Scientist: The target is a transcriptional regulator, and the site is mostly polar: amides, hydroxyls and positive charges surround a little hydrophobic surface. A binder has to compensate for the water it strips from those groups.

The target sequence is: MQETVQKKIISLCGSQSELARRLGKNSQTVSVWFRTQVASTEVLNACRVLDWQVTPHELRPDLYPNLTDGLPQQETAHAHNQP

The starting minibinder, of 94 residues, is: GPLENVTLLDVMREARKLSIEQLVEILEEIAEQPDDPNAKDMGAIVIAALHENTDDPEVQALINAFFALFPNPDEPFVFKKESLASIMELIREQ

Backbone model:
Amino acid sequence: MQETVQKKIISLCGSQSELARRLGKNSQTVSVWFRTQVASTEVLNACRVLDWQVTPHELRPDLYPNLTDGLPQQETAHAHNQP
Amino acid sequence: GPLENVTLLDVMREARKLSIEQLVEILEEIAEQPDDPNAKDMGAIVIAALHENTDDPEVQALINAFFALFPNPDEPFVFKKESLASIMELIREQ
């Protein structure tokens, strides 16, 4: 995983352990991902628990080569972004 | 020797070349020696490769059983040279 993406994830959720907790994974599994790459089956789950602030392209550009690949479609993001 | 310069990236590259069956066999072999100080690191590498290649629930059950052998979640992965060299030997024996 690129260092810039690692830092972005830690900035968003606080720690590797917190990401693991959100995913229901062992913290050791996530620790290995940070040193290697996010498992292909978990890319969309990782993006979802980070509120799509990290994209599938950022995590796995080899699997999601276009910037918007794997992103959920949003019709009215501003209308639903209420306190 | 030639294994002294083995990196985590080198090991992950080689582990991805193995079949799911080969990776499961290596994981089970590592699990037979849970007191080996390298076992936790070696198993984690195999598990990362398994996660890349399959979402089979039977494989996930084996992964969960492996991590249950190491109940201290606060112990960090070091991936020291000895662990990397040892798992590279197991991969190359395939």

How do they meet?

Colleague: All structures and outcomes here are computed predictions, untested by experiment. The binder's first helix lays Leu8 and Met12 against target Thr36. From its third helix, His51 contacts target Thr29 and Ala39, while Glu52 engages target Ser40 and Arg60. Binder Phe67, in the fourth helix, meets target Gln28, and the binder's loop residues Phe77 and Phe79 cover target Gln28, Val32 and Arg35. Each step is compared with the template, meaning the best design so far.

Scientist: What happens to binding when the binder carries p.Ile47Ser?

Colleague: Predicted binding improves greatly. Ile47, in the third helix, has no stable partner, whereas serine hydrogen-bonds to target Thr29. A small hydroxyl probably suits that polar neighbour better than a branched hydrocarbon does. Other contacts rearrange too, with binder Leu9 reaching target Thr36 and binder Lys40 reaching target Gln28. This variant becomes the template.

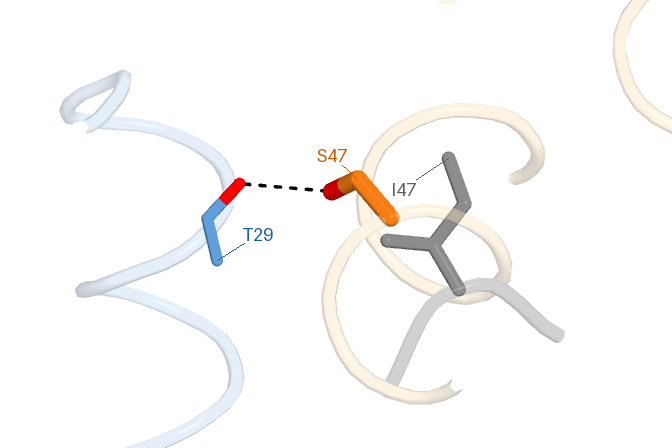
The p.Ile47Ser edit beside target Thr29, with the old side chain gray, the new one orange and target residues blue. Only one of the repeated predictions is pictured each time, with dashes for its possible hydrogen bonds; the text goes by what most predictions agree on, which may be fewer bonds.

Scientist: Would p.Phe77Gln make a stronger or a weaker candidate?

Colleague: Much weaker, the prediction suggests. This loop phenylalanine rests against target Ser27, Gln28 and Ser31, and its backbone hydrogen-bonds to target Arg35. With glutamine, the binder cannot be placed reliably. The broad ring may steady the loop in a way a flexible amide cannot.

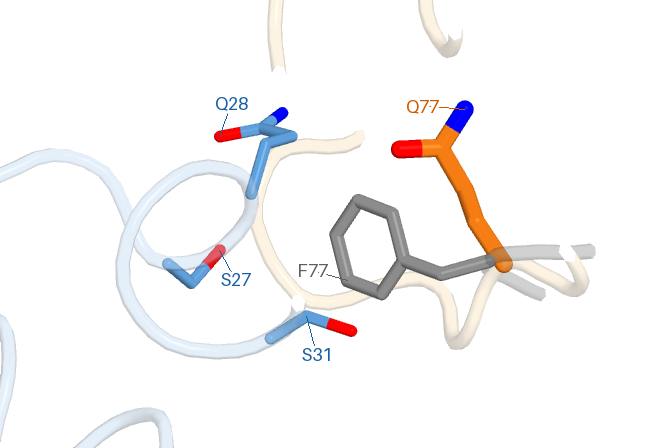
The p.Phe77Gln variant laid onto the template's pose, with target Ser27, Gln28 and Ser31.

Scientist: Would p.Glu52Asp bind any differently from the template?

Colleague: Yes, far more weakly, as modelled. Glu52 lies against target Ala39 and Ser40, hydrogen-bonds with Ser40 and forms a salt bridge with target Arg60. Aspartate keeps the bridge and a bond to the Ser40 backbone, and adds one to target Gln37, but the other Ser40 contacts go and the binder shifts. Being a methylene shorter apparently matters even with the charge preserved.

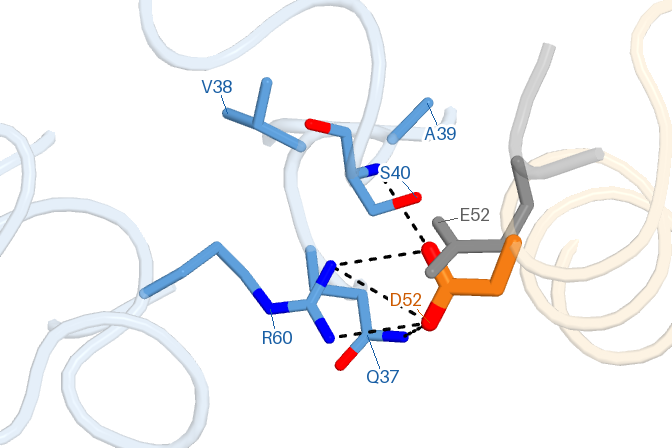
The p.Glu52Asp edit with target Gln37, Val38, Ala39, Ser40 and Arg60.

Scientist: Should I prioritize p.Asp55Ser when choosing which binders to make?

Colleague: Yes, predicted binding rises. Asp55, in a binder loop, only grazes target Thr41, and serine grazes both Thr41 and Glu42. Removing a negative charge near that target glutamate may help, though such faint contacts leave the reason uncertain. The template now carries p.Ile47Ser + p.Asp55Ser.

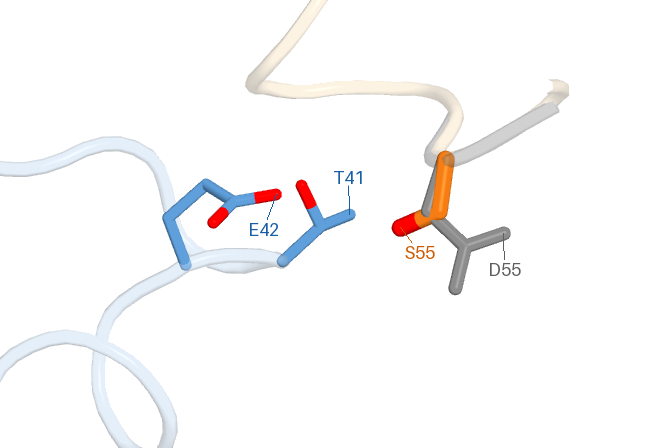
The p.Asp55Ser edit with target Thr41 and Glu42.

Scientist: Explain what p.Ile63Asn does to binding.

Colleague: It is predicted to impair binding. Ile63, in the fourth helix, brushes target Asn26, while asparagine makes no lasting contact, although binder Gln60 now meets target Lys25. These small changes explain little. Perhaps asparagine, a poor helix former, supports the binder's own fold less well.

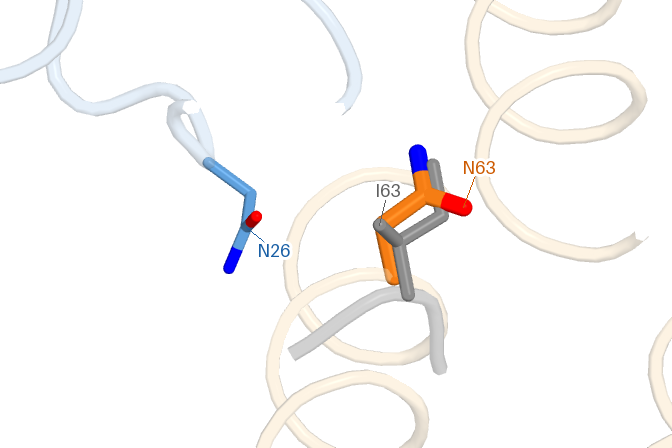
The p.Ile63Asn edit with target Asn26.

Scientist: What happens with p.Phe67Asn, in the same helix?

Colleague: Binding is expected to deteriorate sharply. The ring sits against target Asn26 and Gln28, whose flat amide groups can pair well with an aromatic surface. Asparagine holds neither, and the binder adopts a different pose, suggesting that the ring helps set its orientation.

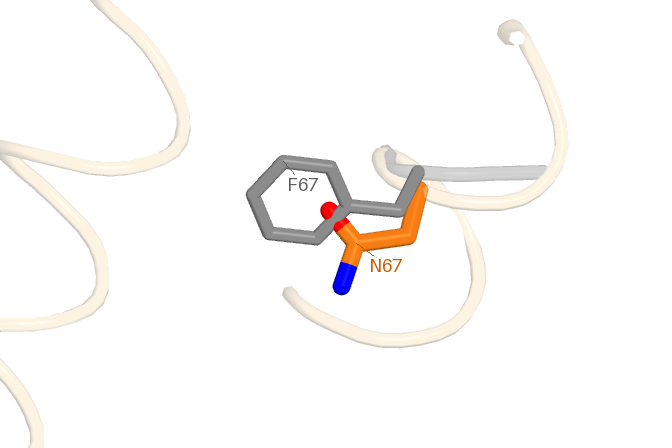
The p.Phe67Asn edit, with the old binder laid onto the new pose and no target residue close enough to draw.

Scientist: Is the p.Phe77Ser variant a stronger or a weaker candidate?

Colleague: Far weaker, by the prediction. In this template Phe77 contacts target Gln28 and Ser31, with its backbone bonded to target Arg35. Serine, like glutamine, leaves no trustworthy binding arrangement. Either could in principle make the backbone bond, so the missing ring is the likelier cause.

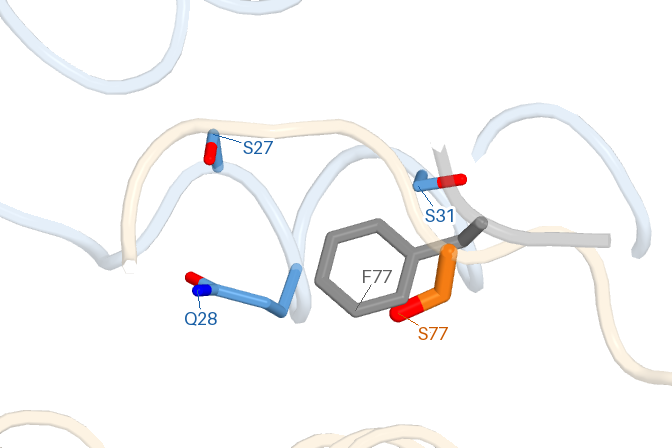
The p.Phe77Ser variant laid onto the template's pose, with target Ser27, Gln28 and Ser31.

Scientist: Would p.His51Ser change how tightly the binder holds the target?

Colleague: Yes, the computed binding is much weaker. His51 leans on target Lys25 and Thr29 and makes a backbone hydrogen bond to target Thr41. The serine residue bonds to Lys25 and Thr29 but loses Thr41, and neighbouring binder Glu52 loses its hold on target Ser40. The new hydrogen bonds seem a poor exchange for that grip on the target's loop.

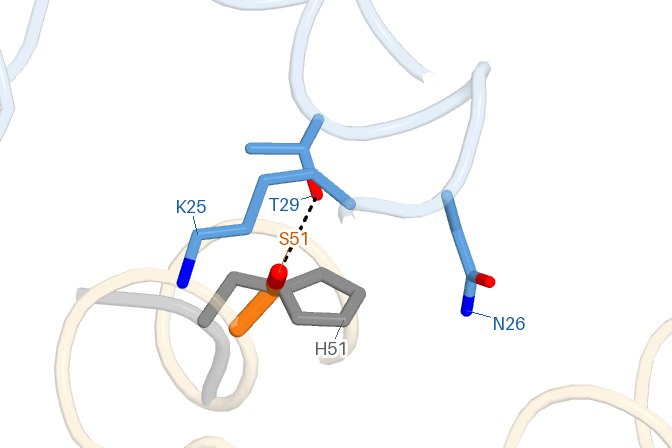
The p.His51Ser edit with target Lys25, Asn26 and Thr29, the old binder laid onto the new pose.

Scientist: Does p.Ala44Lys deserve priority?

Colleague: No, predicted binding falls steeply. Ala44, in the third helix, fits its methyl group against target Gln28. With lysine the binder sits differently, and the new side chain merely skims target Leu67. A long, charged residue probably cannot be accommodated where the helix approaches so closely.

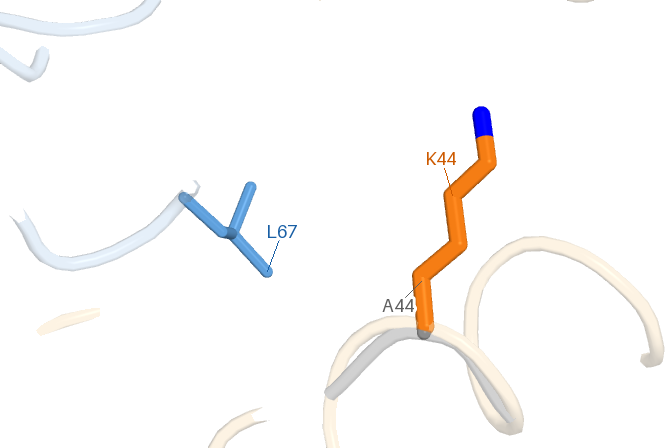
The p.Ala44Lys edit with target Leu67, the old binder laid onto the new pose.

Scientist: Tell me what p.Glu52Ile does.

Colleague: It severely impairs modelled binding. Isoleucine's side chain can reproduce neither glutamate's hydrogen bond to the target Ser40 backbone nor its salt bridge with target Arg60. No dependable pose emerges, plausibly because a hydrocarbon leaves those polar groups without a partner.

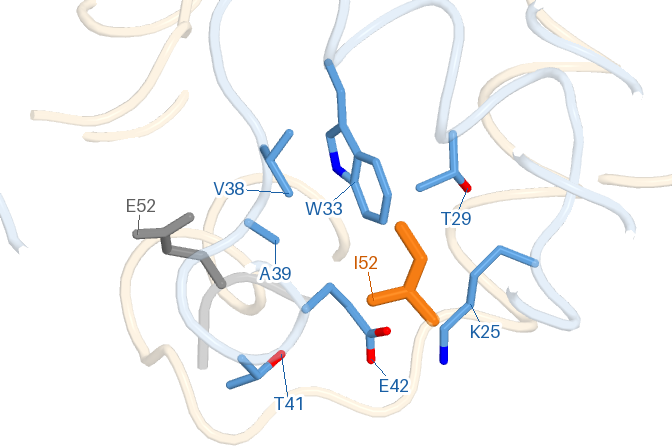
The p.Glu52Ile variant laid onto the template's pose, with target residues including Thr29, Trp33, Ala39 and Thr41.

Scientist: What happens when the binder carries p.Ile45Val?

Colleague: Predicted binding stays about level. Both residues make only glancing contact with target Val32 from the third helix, so the extra carbon seems to contribute little. Elsewhere, binder Gln60 gains contact with target Lys25 and binder His51 loses target Thr29. The template keeps isoleucine.

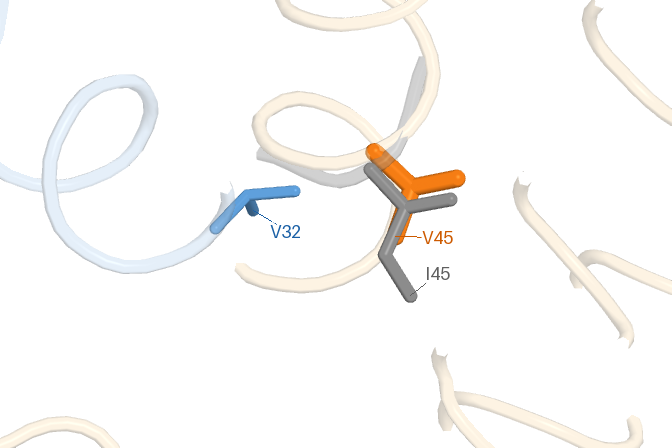
The p.Ile45Val edit with target Val32.

Scientist: Would p.Glu52Arg be stronger or weaker?

Colleague: Much weaker, according to the prediction. Glutamate pairs with target Arg60 and bonds to target Ser40, whereas the arginine variant finds no convincing placement. A bulkier, positive side chain would probably crowd that loop and repel Arg60.

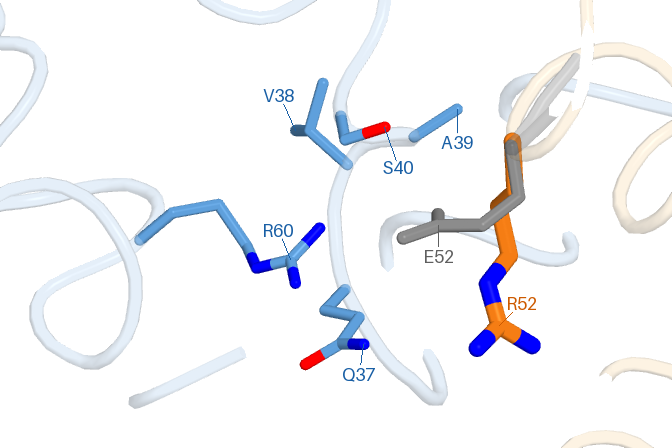
The p.Glu52Arg variant laid onto the template's pose, with target Gln37, Val38, Ala39, Ser40 and Arg60.

Scientist: Does p.Phe67Ile bind any differently from the template?

Colleague: Yes, it is expected to bind far more weakly. Phenylalanine spans target Asn26 and Gln28, but with isoleucine the binder's position becomes uncertain. Hydrophobicity alone appears insufficient, since isoleucine has that but lacks the ring's reach and flat face.

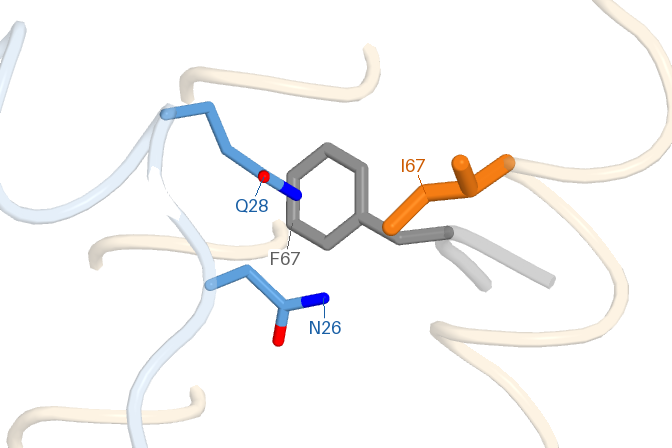
The p.Phe67Ile edit with target Asn26 and Gln28.

Scientist: Should I prioritize p.Glu52Asp now that the template carries Ser55?

Colleague: No, computed binding again drops a long way. This time aspartate keeps the contact with target Ala39 and the hydrogen bonds with target Ser40, but loses the close fit against Ser40 and the salt bridge to target Arg60. Taken together, the aspartate steps suggest that the shorter side chain cannot fully satisfy both partners at once.

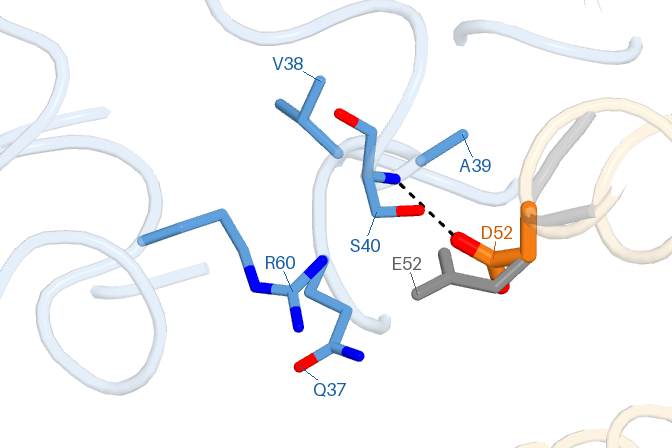
The p.Glu52Asp edit with target Gln37, Val38, Ala39, Ser40 and Arg60.

Scientist: Explain the effect of p.Phe67Thr.

Colleague: It greatly impairs predicted binding. The ring's contacts with target Asn26 and Gln28 disappear, threonine finds no consistent partner, and the binder docks differently. This small, branched side chain is probably too short to bridge the gap.

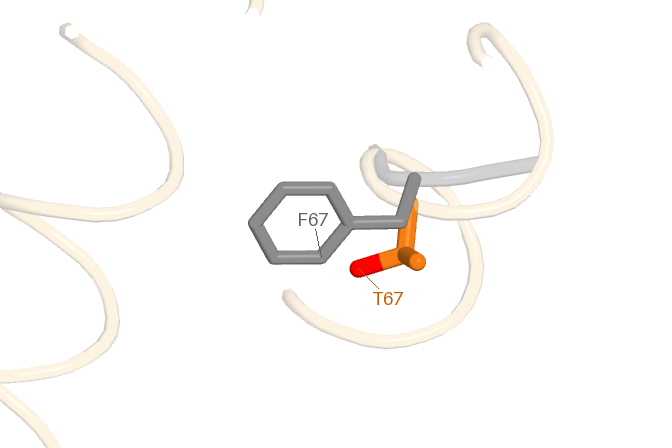
The p.Phe67Thr edit, with the old binder laid onto the new pose and no target residue near enough to show.

Scientist: What happens with p.Phe67His?

Colleague: Modelled binding deteriorates badly. Histidine is aromatic, yet it keeps no firm contact with target Asn26 or Gln28, and the pose changes. Its ring is smaller and more polar, so the position seems to need phenylalanine's combination of size, flatness and nonpolar surface.

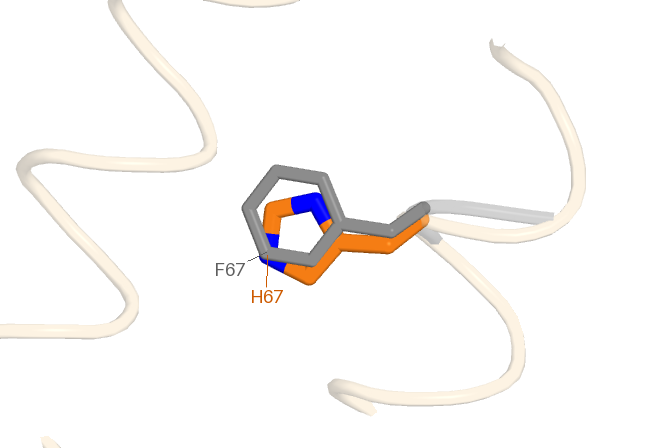
The p.Phe67His edit, with the old binder laid onto the new pose and no target residue within drawing range.

Scientist: Would p.Phe79Glu give a stronger or a weaker candidate?

Colleague: A much stronger one, as predicted. Phe79 rests on target Val32 and Arg35, while glutamate forms a salt bridge with Arg35. Matching that charge probably serves this loop position better than covering it with a ring. Among other shifts, the backbone of binder Glu75 bonds to target Gln28, and binder Phe77 trades Gln28 for target Val32. The edit joins the template.

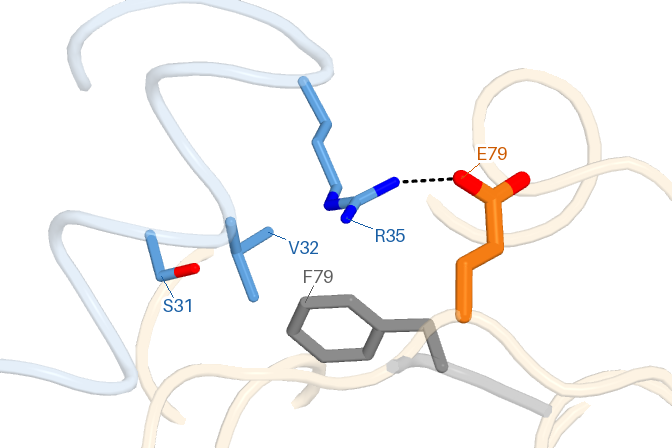
The p.Phe79Glu edit with target Ser31, Val32 and Arg35.

Scientist: On that template, would p.Phe67Ile bind any differently?

Colleague: Yes, predicted binding is far weaker. Isoleucine now reaches target Asn26 but misses target Gln28, and binder Ser47 loses its hold on target Thr29. A new hydrogen bond from binder Asp74 to target Ser27 does not make up the difference. The ring may help keep the neighbouring helix seated, and the template retains it.

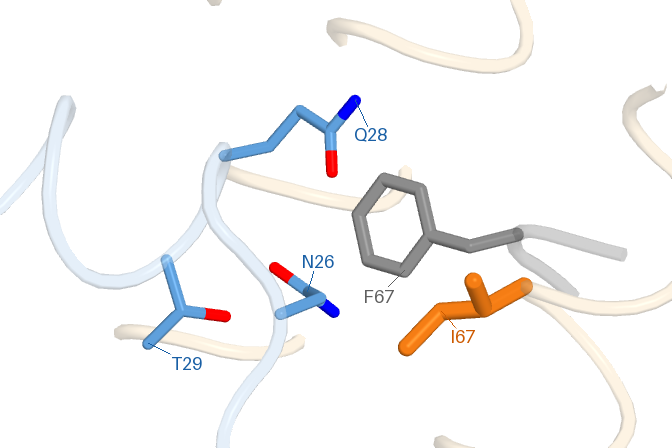
The p.Phe67Ile edit with target Asn26, Gln28 and Thr29.

Scientist: Which design ranks highest overall?

Colleague: The one carrying p.Ile47Ser + p.Asp55Ser + p.Phe79Glu. It is predicted to bind far better than the starting design, and its interface is modelled with confidence.

Its sequence is: GPLENVTLLDVMREARKLSIEQLVEILEEIAEQPDDPNAKDMGAIVSAALHENTSDPEVQALINAFFALFPNPDEPFVEKKESLASIMELIREQ

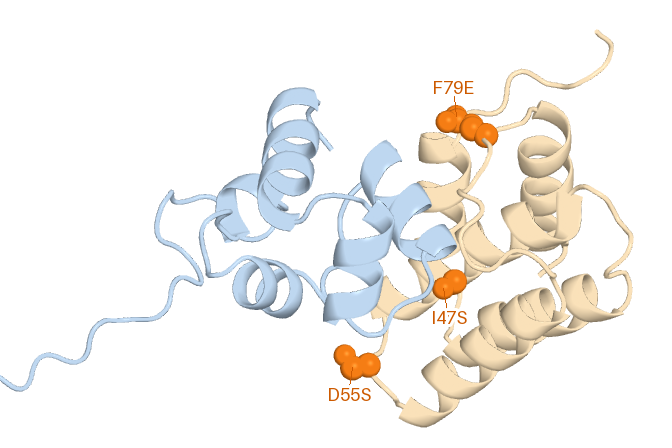
The whole final complex, with the target pale blue, the binder pale orange and the side chains that differ from the start as orange spheres.

Scientist: So what does this target want from a binder?

Colleague: The predictions favor glutamates at binder positions 52 and 79, facing target Arg60 and Arg35 respectively. At 52, length appears to matter along with charge, because that residue also engages target Ser40. They favor phenylalanine at binder position 67, against target Asn26 and Gln28, and at 77, over target Ser31 and Val32, so even this polar site has places for nonpolar rings. Along the binder's third helix they favor a small Ala44 against target Gln28, the Ser47 hydroxyl for target Thr29, and His51 beside Glu52. Neutral serine is preferred to aspartate at binder position 55, while 45 accepts isoleucine or valine.

The things to avoid in the binder, on these predictions, are shortening Glu52 or removing or reversing its charge, replacing Phe67 or Phe77 with smaller or more polar residues, and putting lysine at 44, serine at 51 or asparagine at 63.